The target is a putative DNA helicase from Bacillales, or possibly one domain of it: MSKQSIVTQQFFKDLFQLSKKEQKQVAKTIKLMEQDITHPSLNCHAVKGTPYHEVYVNMDIRIIFEFNEDLYVLFRAVHHDMLDRL

The starting binder is a nanobody: QVQLQESGGGLVQAGGSLKLSCTASGLTFRIYVMGWFRQIARKKREFVASIRPYDGSTNYLDSVKGRFIISRDDAKNTLYLQMNSLKPEDTAVYYCAAGLGDGVLYAEDEYDYWGQGTQVTVSS

Co-folded model of the target and the binder:
């Protein structure tokens, strides 16, 4: 069962800082999330100590999001090492 | 896999109105800048209008400001162009386009996906 997503201003800022190739990878990942959040390649899991979840875009890039009723709210699209600094 | 499909083109008298639609599939519509371009015979495609994701801000070719209204419905993955007060010089093939980027995206090479176009003909 598919869900729709909405995005935040910070997500768009993150997206624009990625390369064009990485932006396209993020776009494909959002589409997969909306089709099937349980797809193994997403590796969806909770972020400990927060109300957020994350999925893998690739080995390096993560999408940080929250469930909101029937929607995903996308907050961040960042390189993995940026998460260690938060 | 990504498809943009325009509809709503046709023949109309000068002063008339048409509403174009563009239905998108195979992409996450809500993160794309959506745009309309037009091509008059034997000329390069020219920018007509764009609408940004998120804040919905719009930009228009000067000659269509006040007459054309771009809008988007992210729930339906559909882009619209309401064309009012049409003039013969608006006659063209109109193309829907989608691109990623932080801005208006005026240049056609900034758009990654394109529809096949719909003909708009404005008779004098």
């Amino acid at each position: 069962m598919s869900k729709q997503s909405i995005v935040t201003q910070q997500f768009f800022k993150d997206l624009f800082q990625l390369s064009k190739k990485e932006q396209k990878q993020v776009a494909k990942t959002i589409k997969l999330m909306e089709q099937d959040i349980t797809h193994p390649s997403l590796n969806c899991h909770a972020v400990k100590g927060t109300p957020y979840h994350e999925v893998y875009v690739n080995m390096d890039i993560r999408i940080i999001f929250e469930f909101n009723e029937d929607l995903y709210v996308l907050f961040r699209a960042v390189h993995h090492d940026m998460l260690d600094r938060l | 896999q990504v498809q943009l499909q325009e509809s709503g083109g046709g023949l109309v008298q000068a002063g008339g109105s048409l509403k174009l639609s563009c239905t998108a599939s195979g992409l996450t519509f809500r993160i794309y800048v959506m745009g309309w371009f037009r091509q008059i015979a034997r000329k390069k495609r020219e920018f007509v209008a764009s609408i940004r994701p998120y804040d919905g801000s719009t930009n228009y070719l000067d000659s269509v400001k006040g007459r054309f209204i771009i809008s988007r419905d992210d729930a339906k993955n559909t882009l619209y162009l309401q064309m009012n007060s049409l003039k013969p010089e608006d006659t063209a093939v109109y193309y829907c386009a989608a691109g990623l980027g932080d801005g208006v995206l005026y240049a056609e090479d900034e758009y990654d996906y394109w529809g096949q176009g719909t003909q708009v003909t404005v008779s004098s």

The site combines a target strand, around Ser5 and Val7, with a helical face carrying greasy Phe12, Leu15, Phe16 and Ile30 and positively charged Lys20, Lys24 and Lys31. All three of the nanobody's binding loops, CDR1 to CDR3, reach it. Residues are numbered sequentially along each chain, not by an antibody scheme.

Every structure and every effect of an edit here is inferred by computation, not measured. Each trial is compared with the parent, the best design up to that point.

## Trial 1: Two glutamates

Do Leu100→Glu and Asp112→Glu weaken the binder? Yes, predicted binding falls sharply. In the parent's CDR3, Leu100 rests against target Gln23 and Lys24, while Asp112 forms salt bridges to target Lys20 and Lys24. The variant has no reliable pose. Charging a packed position may cost more than nearby lysines repay.

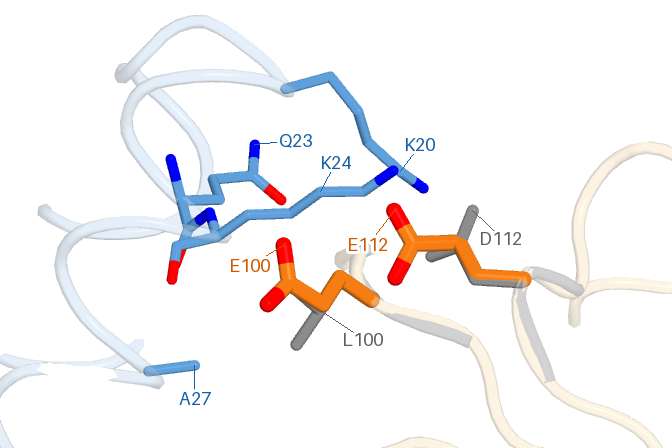
Leu100→Glu and Asp112→Glu overlaid on the parent's pose near target Lys20, Gln23 and Lys24, with old side chains gray, new ones orange and target residues blue. Each close-up shows one of several predicted models, with close polar atoms joined by dashes; the discussion ignores those that don't recur across predictions.

## Trial 2: Neighbors in CDR3

True or false: Gly101→Asn with Asp102→Ser makes a weaker binder? True, the prediction is weaker. Gly101 only grazes target Phe16 and Gln23, and Asp102 leans on that phenylalanine. The docking becomes uncertain, perhaps because the loop needs glycine's flexibility.

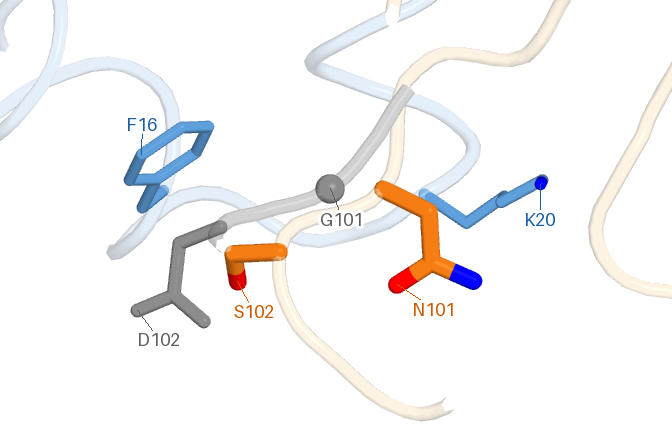
Gly101→Asn and Asp102→Ser near target Phe16 and Lys20.

## Trial 3: Leucine and isoleucine

Would skipping Ile31→Leu and Asp102→Ile mean missing a better binder? No, modelled binding drops steeply. CDR1's Ile31 nestles among target Phe12, Leu15 and Ala27. Leucine is just as greasy but branches differently and may fit poorly, though without a dependable pose, isoleucine at 102 is equally suspect.

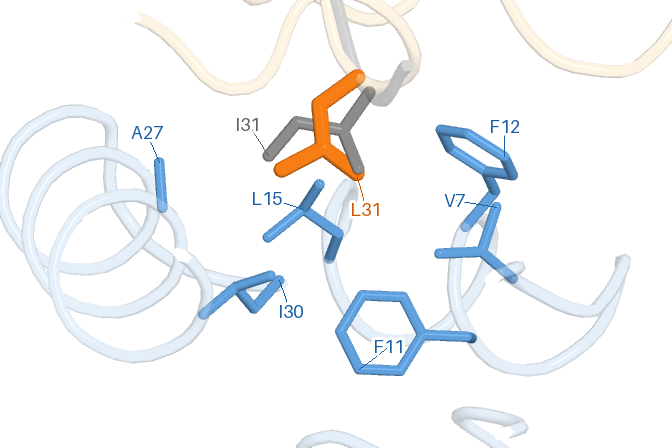
Ile31→Leu among target Phe12, Leu15, Ala27 and Ile30.

## Trial 4: Acids in separate loops

What happens with Tyr54→Asp and Asp112→Glu? Predicted binding improves greatly, and this becomes the parent.

In CDR2, Tyr54 lies against target Thr8, Gln9 and Phe12. The smaller Asp54 touches target Phe12 and Phe16 and makes a backbone hydrogen bond with Gln9. Glu112 gives up the bridge to target Lys20 but both pairs with and lies along Lys24. Binder Arg30 also gains contact with target Val7 and a salt bridge to Glu34, suggesting that the whole nanobody settles differently. The credit belongs to the pair.

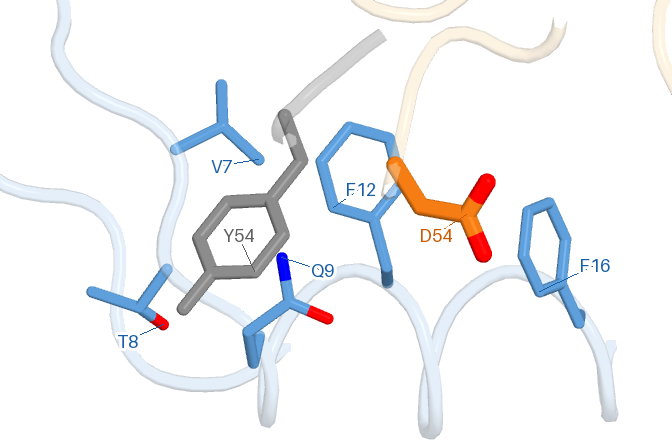
Tyr54→Asp beside target Gln9, Phe12 and Phe16.

## Trial 5: Arginine and asparagine

Might Gly26→Arg and Asp54→Asn weaken binding? Yes, it is predicted to decline. CDR1's Gly26 has a backbone hydrogen bond with target Lys31, which the like-charged arginine merely brushes. Asn54 keeps target Phe12 but loses Gln9 and Phe16, and binder Arg30's salt bridge disappears too.

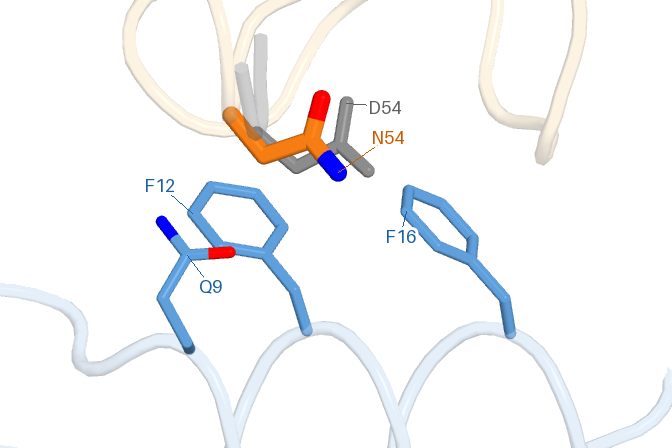
Asp54→Asn beside target Gln9, Phe12 and Phe16.

## Trial 6: Tyrosine and threonine

True or false: Asp54→Tyr with Asp102→Thr weakens binding? True, and by a wide computed margin. Both aspartates touch target Phe16, and without them no convincing pose emerges. This hints that Asp54 matters in trial 4, although Thr102 clouds the comparison.

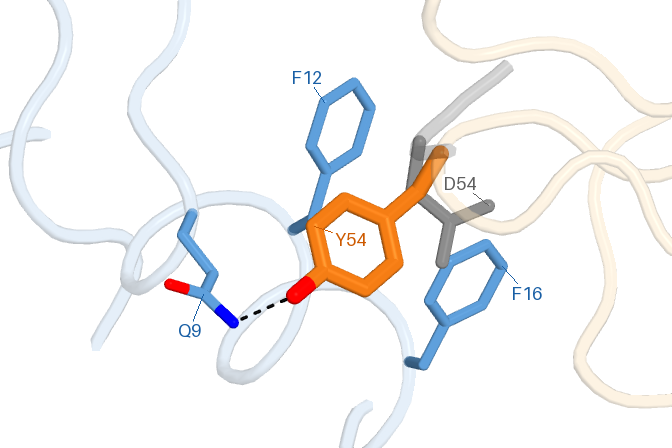
Asp54→Tyr near target Gln9, Phe12 and Phe16.

## Trial 7: Proline and serine

Would dropping Gly26→Pro and Glu110→Ser cost us a better binder? No, expected binding is far weaker. Gly26 and CDR3's Glu110 make backbone hydrogen bonds with target Lys31 and Lys20, respectively. The pose is now unresolved. Proline may distort CDR1, while serine removes a negative charge near the lysines.

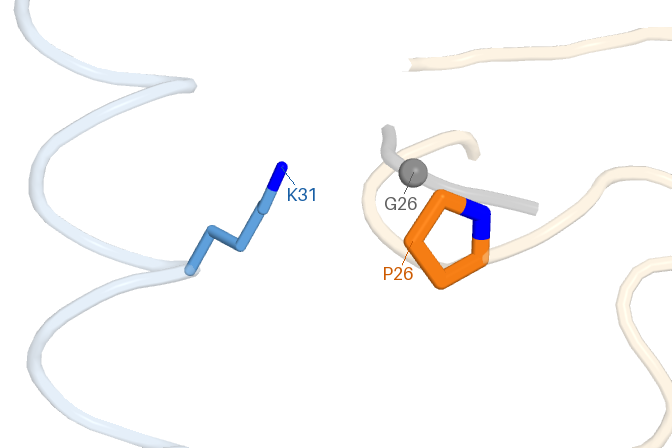
Gly26→Pro overlaid on the parent's pose beside target Lys31.

## Trial 8: Beside the strand

What comes of Arg30→Lys and Asp54→Val? Predicted binding gets much weaker. Lys30 preserves the bridge to target Glu34 and adds hydrogen bonds to Gln4 and Ser5. Val54 touches target Val7, Gln9 and Phe12, but without the Gln9 bond or the Phe16 contact. Binder Gly26 loses its bond to target Lys31, and binder Ile31 leaves target Phe12. Local gains apparently fail to offset a poorer overall fit.

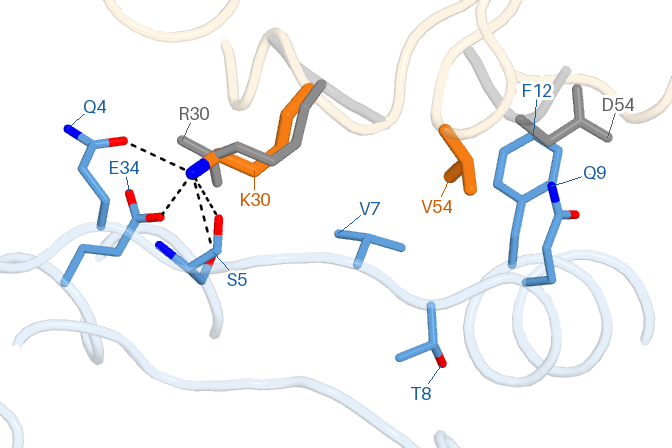
Arg30→Lys and Asp54→Val near target Ser5, Val7, Gln9, Phe12 and Glu34.

## Trial 9: Glancing contacts

Could Tyr32→Leu and Gly101→Lys weaken the binder? Yes, the predicted loss is large. CDR1's Tyr32 only skims target Ala27, and Gly101 is similarly marginal, so contacts explain little of why the docking turns unreliable. An added lysine may be unwelcome near the target's own.

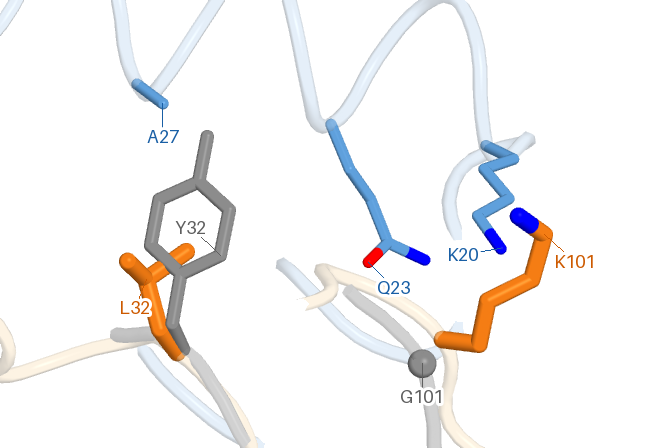
Tyr32→Leu and Gly101→Lys overlaid on the parent's pose near target Lys20, Gln23 and Ala27.

## Trial 10: A swap within CDR1

True or false: Thr28→Ile with Ile31→Thr weakens binding? True, it is modelled as far weaker, with no trustworthy pose. Thr28 hydrogen-bonds to target Ala27's backbone, while Ile31 sits among target Val7, Phe12, Leu15 and Ala27. The swap removes a bonding hydroxyl and places another in greasy surroundings, both plausible costs.

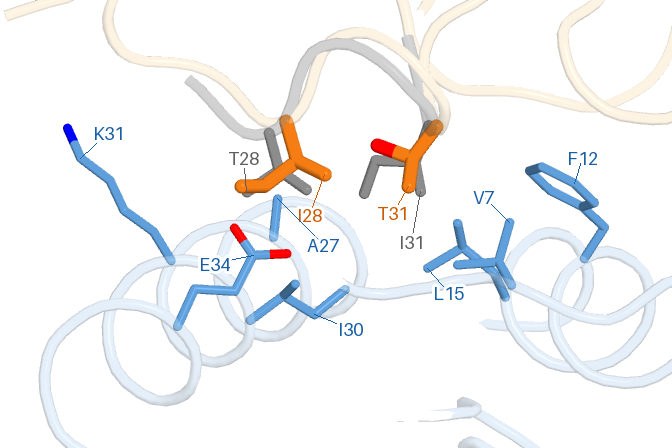
Thr28→Ile and Ile31→Thr near target Phe12, Leu15, Ala27 and Ile30.

## Trial 11: Leucine and tyrosine

Would omitting Arg30→Leu and Ile31→Tyr overlook a better binder? No, predicted binding plunges. Leucine cannot reproduce Arg30's bridge to target Glu34, and tyrosine may be too bulky for Ile31's niche. These remain guesses, since the variant cannot be placed with confidence.

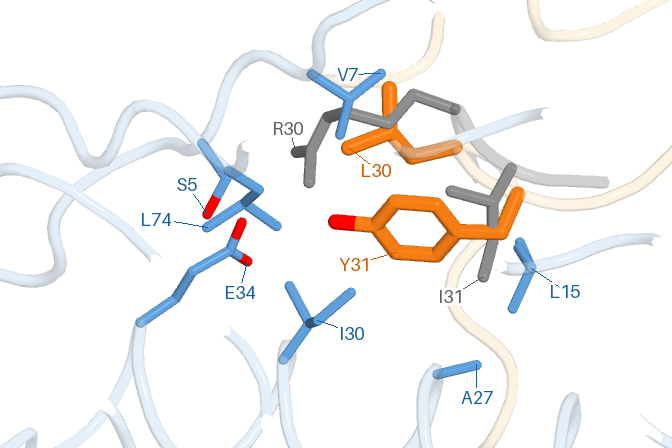
Arg30→Leu and Ile31→Tyr near target Val7, Leu15, Ile30 and Glu34.

## Trial 12: CDR2 and CDR3

What follows from Pro53→Ile and Glu112→Asp? Computed binding weakens greatly and the pose becomes doubtful. Pro53 rests on target Phe12 and probably stiffens CDR2. Aspartate at 112 can reach target Lys24, as the starting design shows, but offers less chain to lie along it.

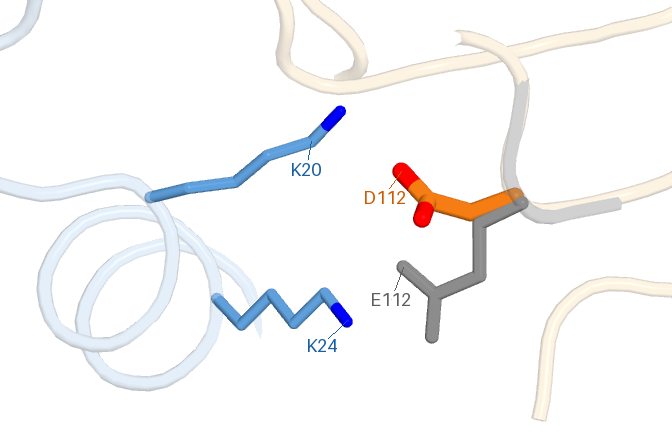
Glu112→Asp overlaid on the parent's pose near target Lys20 and Lys24.

## Trial 13: Histidine and isoleucine

Do Arg52→His and Leu100→Ile make a weaker binder? Yes, much weaker in the prediction. CDR2's Arg52 grazes target Phe16, whereas histidine makes no lasting contact. Ile100 keeps target Gln23 and the backbone bond with Lys20, but trades Lys24 for Leu15. Such modest shifts hardly explain the size of the drop.

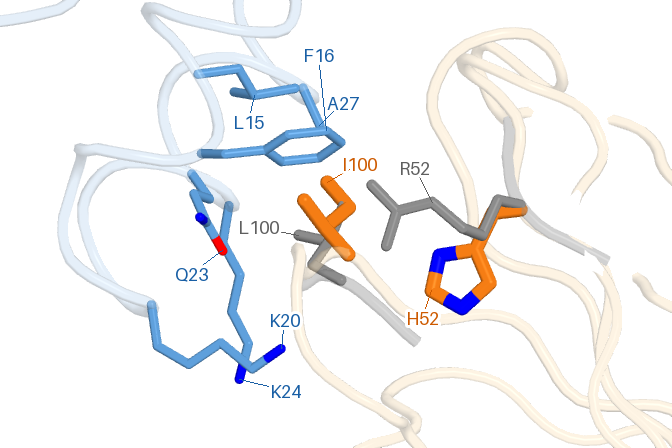
Arg52→His and Leu100→Ile near target Leu15, Phe16, Gln23 and Lys24.

## Trial 14: Two tyrosines

True or false: Gly26→Tyr with Arg52→Tyr weakens binding? True, the expected decline is steep. Rings replace the glycine bonded to target Lys31 and the arginine near target Phe16, leaving no credible pose. Arg52 may support the binder's own loops, but either edit could be responsible.

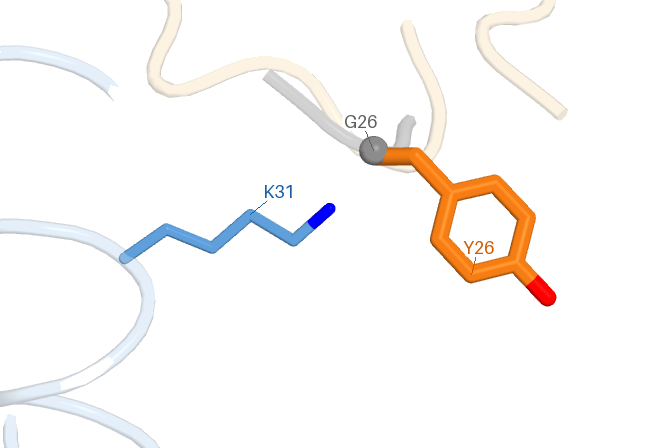
Gly26→Tyr overlaid on the parent's pose beside target Lys31.

## Trial 15: Smaller CDR3 residues

Would leaving out Asp102→Gly and Tyr106→Thr mean missing a better binder? Yes, predicted binding improves, and both edits join the parent. Gly102 only brushes target Phe16, where aspartate packs, and neither residue at 106 holds a target contact. That leaves the gain unexplained, though glycine may relax the loop in a way serine, isoleucine and threonine cannot.

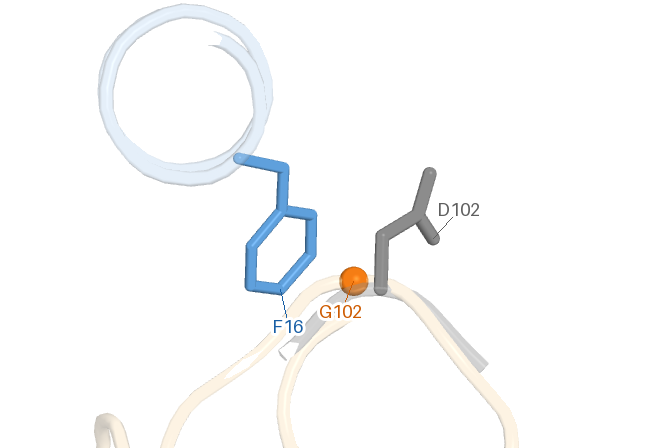
Asp102→Gly beside target Phe16.

## Trial 16: Rings in CDR1

What happens with Gly26→Tyr and Arg30→His? Modelled binding strengthens, giving a new parent.

In the preceding design, Arg30 is down to packing against target Val7. Histidine keeps that contact and hydrogen-bonds to both the backbone and side chain of target Ser5. Tyr26 scarcely meets target Lys31, but binder Leu27 takes over the backbone bond, and binder Ile31 gains target Ile30. Tyr26 also appears in trial 14, so its company evidently matters.

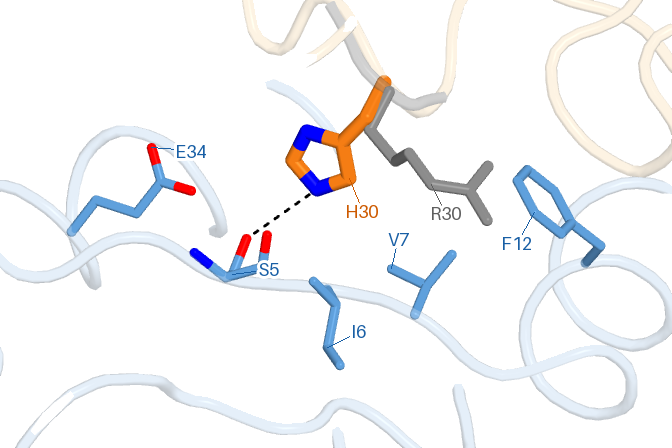
Arg30→His near target Ser5, Val7 and Glu34.

## Trial 17: A greasier CDR1

Might Thr28→Ile and His30→Leu weaken binding? Yes, the predicted fall is large. Ile28 touches target Ile30 and Lys31, and Leu30 retains target Val7, but neither side chain can make the hydrogen bonds to target Ala27 and Ser5. Binder Ile31 also slips from target Val7 and Phe12, suggesting those bonds help position the loop.

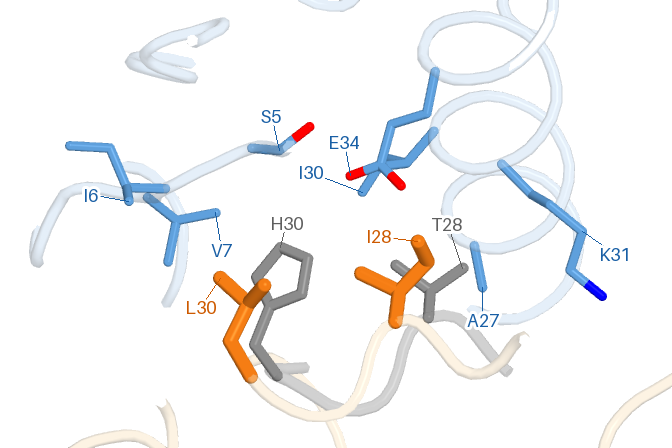
Thr28→Ile and His30→Leu near target Ser5, Val7, Ala27 and Ile30.

## Trial 18: Serine and leucine

True or false: His30→Ser with Gly101→Leu weakens binding? True, computed binding is far poorer. Serine seems too short, only grazing target Ser5 and Phe12. Leu101 reaches target Phe16 but loses the backbone bond that Gly101 now makes with target Gln23. Binder Thr28 and Glu110 gain polar contacts with target Glu34 and Lys20, yet CDR1 loses its bonds to target Ala27 and Lys31, and Ile31's contact with target Phe12.

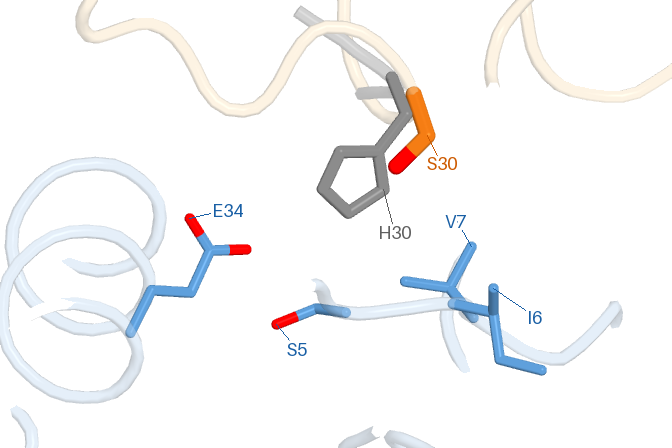
His30→Ser near target Ser5, Val7 and Glu34.

## Trial 19: Valine and aspartate

Would passing over Arg52→Val and Glu112→Asp forfeit a better binder? No, predicted binding drops heavily, with no secure pose. The pair shortens both the acid lying along target Lys24 and the residue beside target Phe16. Each position has featured in other losses, so the cause stays ambiguous.

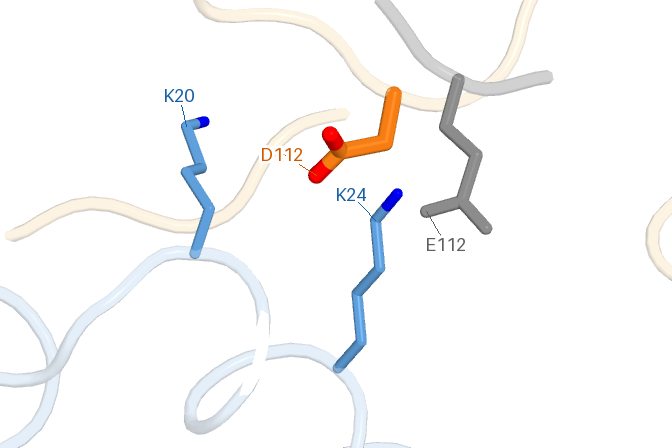
Glu112→Asp near target Lys20 and Lys24.

## What this target wants

The best design comes from trial 16 and is predicted to bind far better than the start, with a confidently modelled interface. It carries Gly26→Tyr, Arg30→His, Tyr54→Asp, Asp102→Gly, Tyr106→Thr and Asp112→Glu.

Its sequence is: QVQLQESGGGLVQAGGSLKLSCTASYLTFHIYVMGWFRQIARKKREFVASIRPDDGSTNYLDSVKGRFIISRDDAKNTLYLQMNSLKPEDTAVYYCAAGLGGGVLTAEDEYEYWGQGTQVTVSS

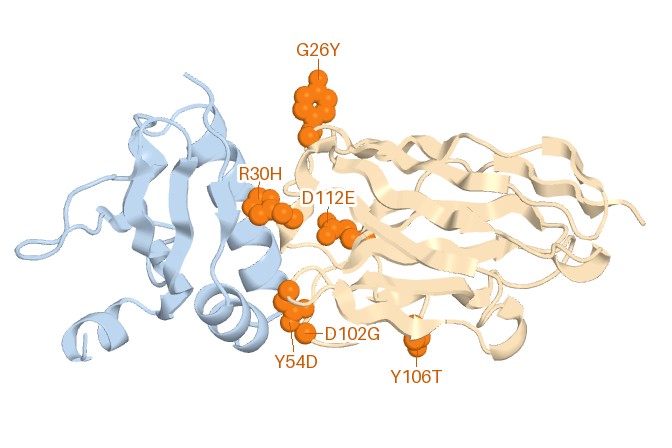
The final complex, with the target pale blue, the binder pale orange and side chains that differ from the start as orange spheres.

Because edits come in pairs, single-position preferences are inferences. In CDR1, the predictions favor Ile31 filling the greasy patch of target Val7, Phe12, Leu15, Ala27 and Ile30. Around it they favor hydrogen bonds: Thr28 to target Ala27, His30 to target Ser5, and Leu27's backbone to target Lys31.

In CDR2, they favor rigid Pro53 and compact, acidic Asp54 against target Phe12, with Arg52 retained despite its faint contact. In CDR3, they favor Leu100 against target Gln23 and Lys24, glycines at 101 and 102, and the longer acid, Glu112, paired with target Lys24.

The predictions argue against reshaping Ile31, giving position 101 a side chain, adding positive charge near the target's lysines, or trading CDR1's hydrogen bonds for grease.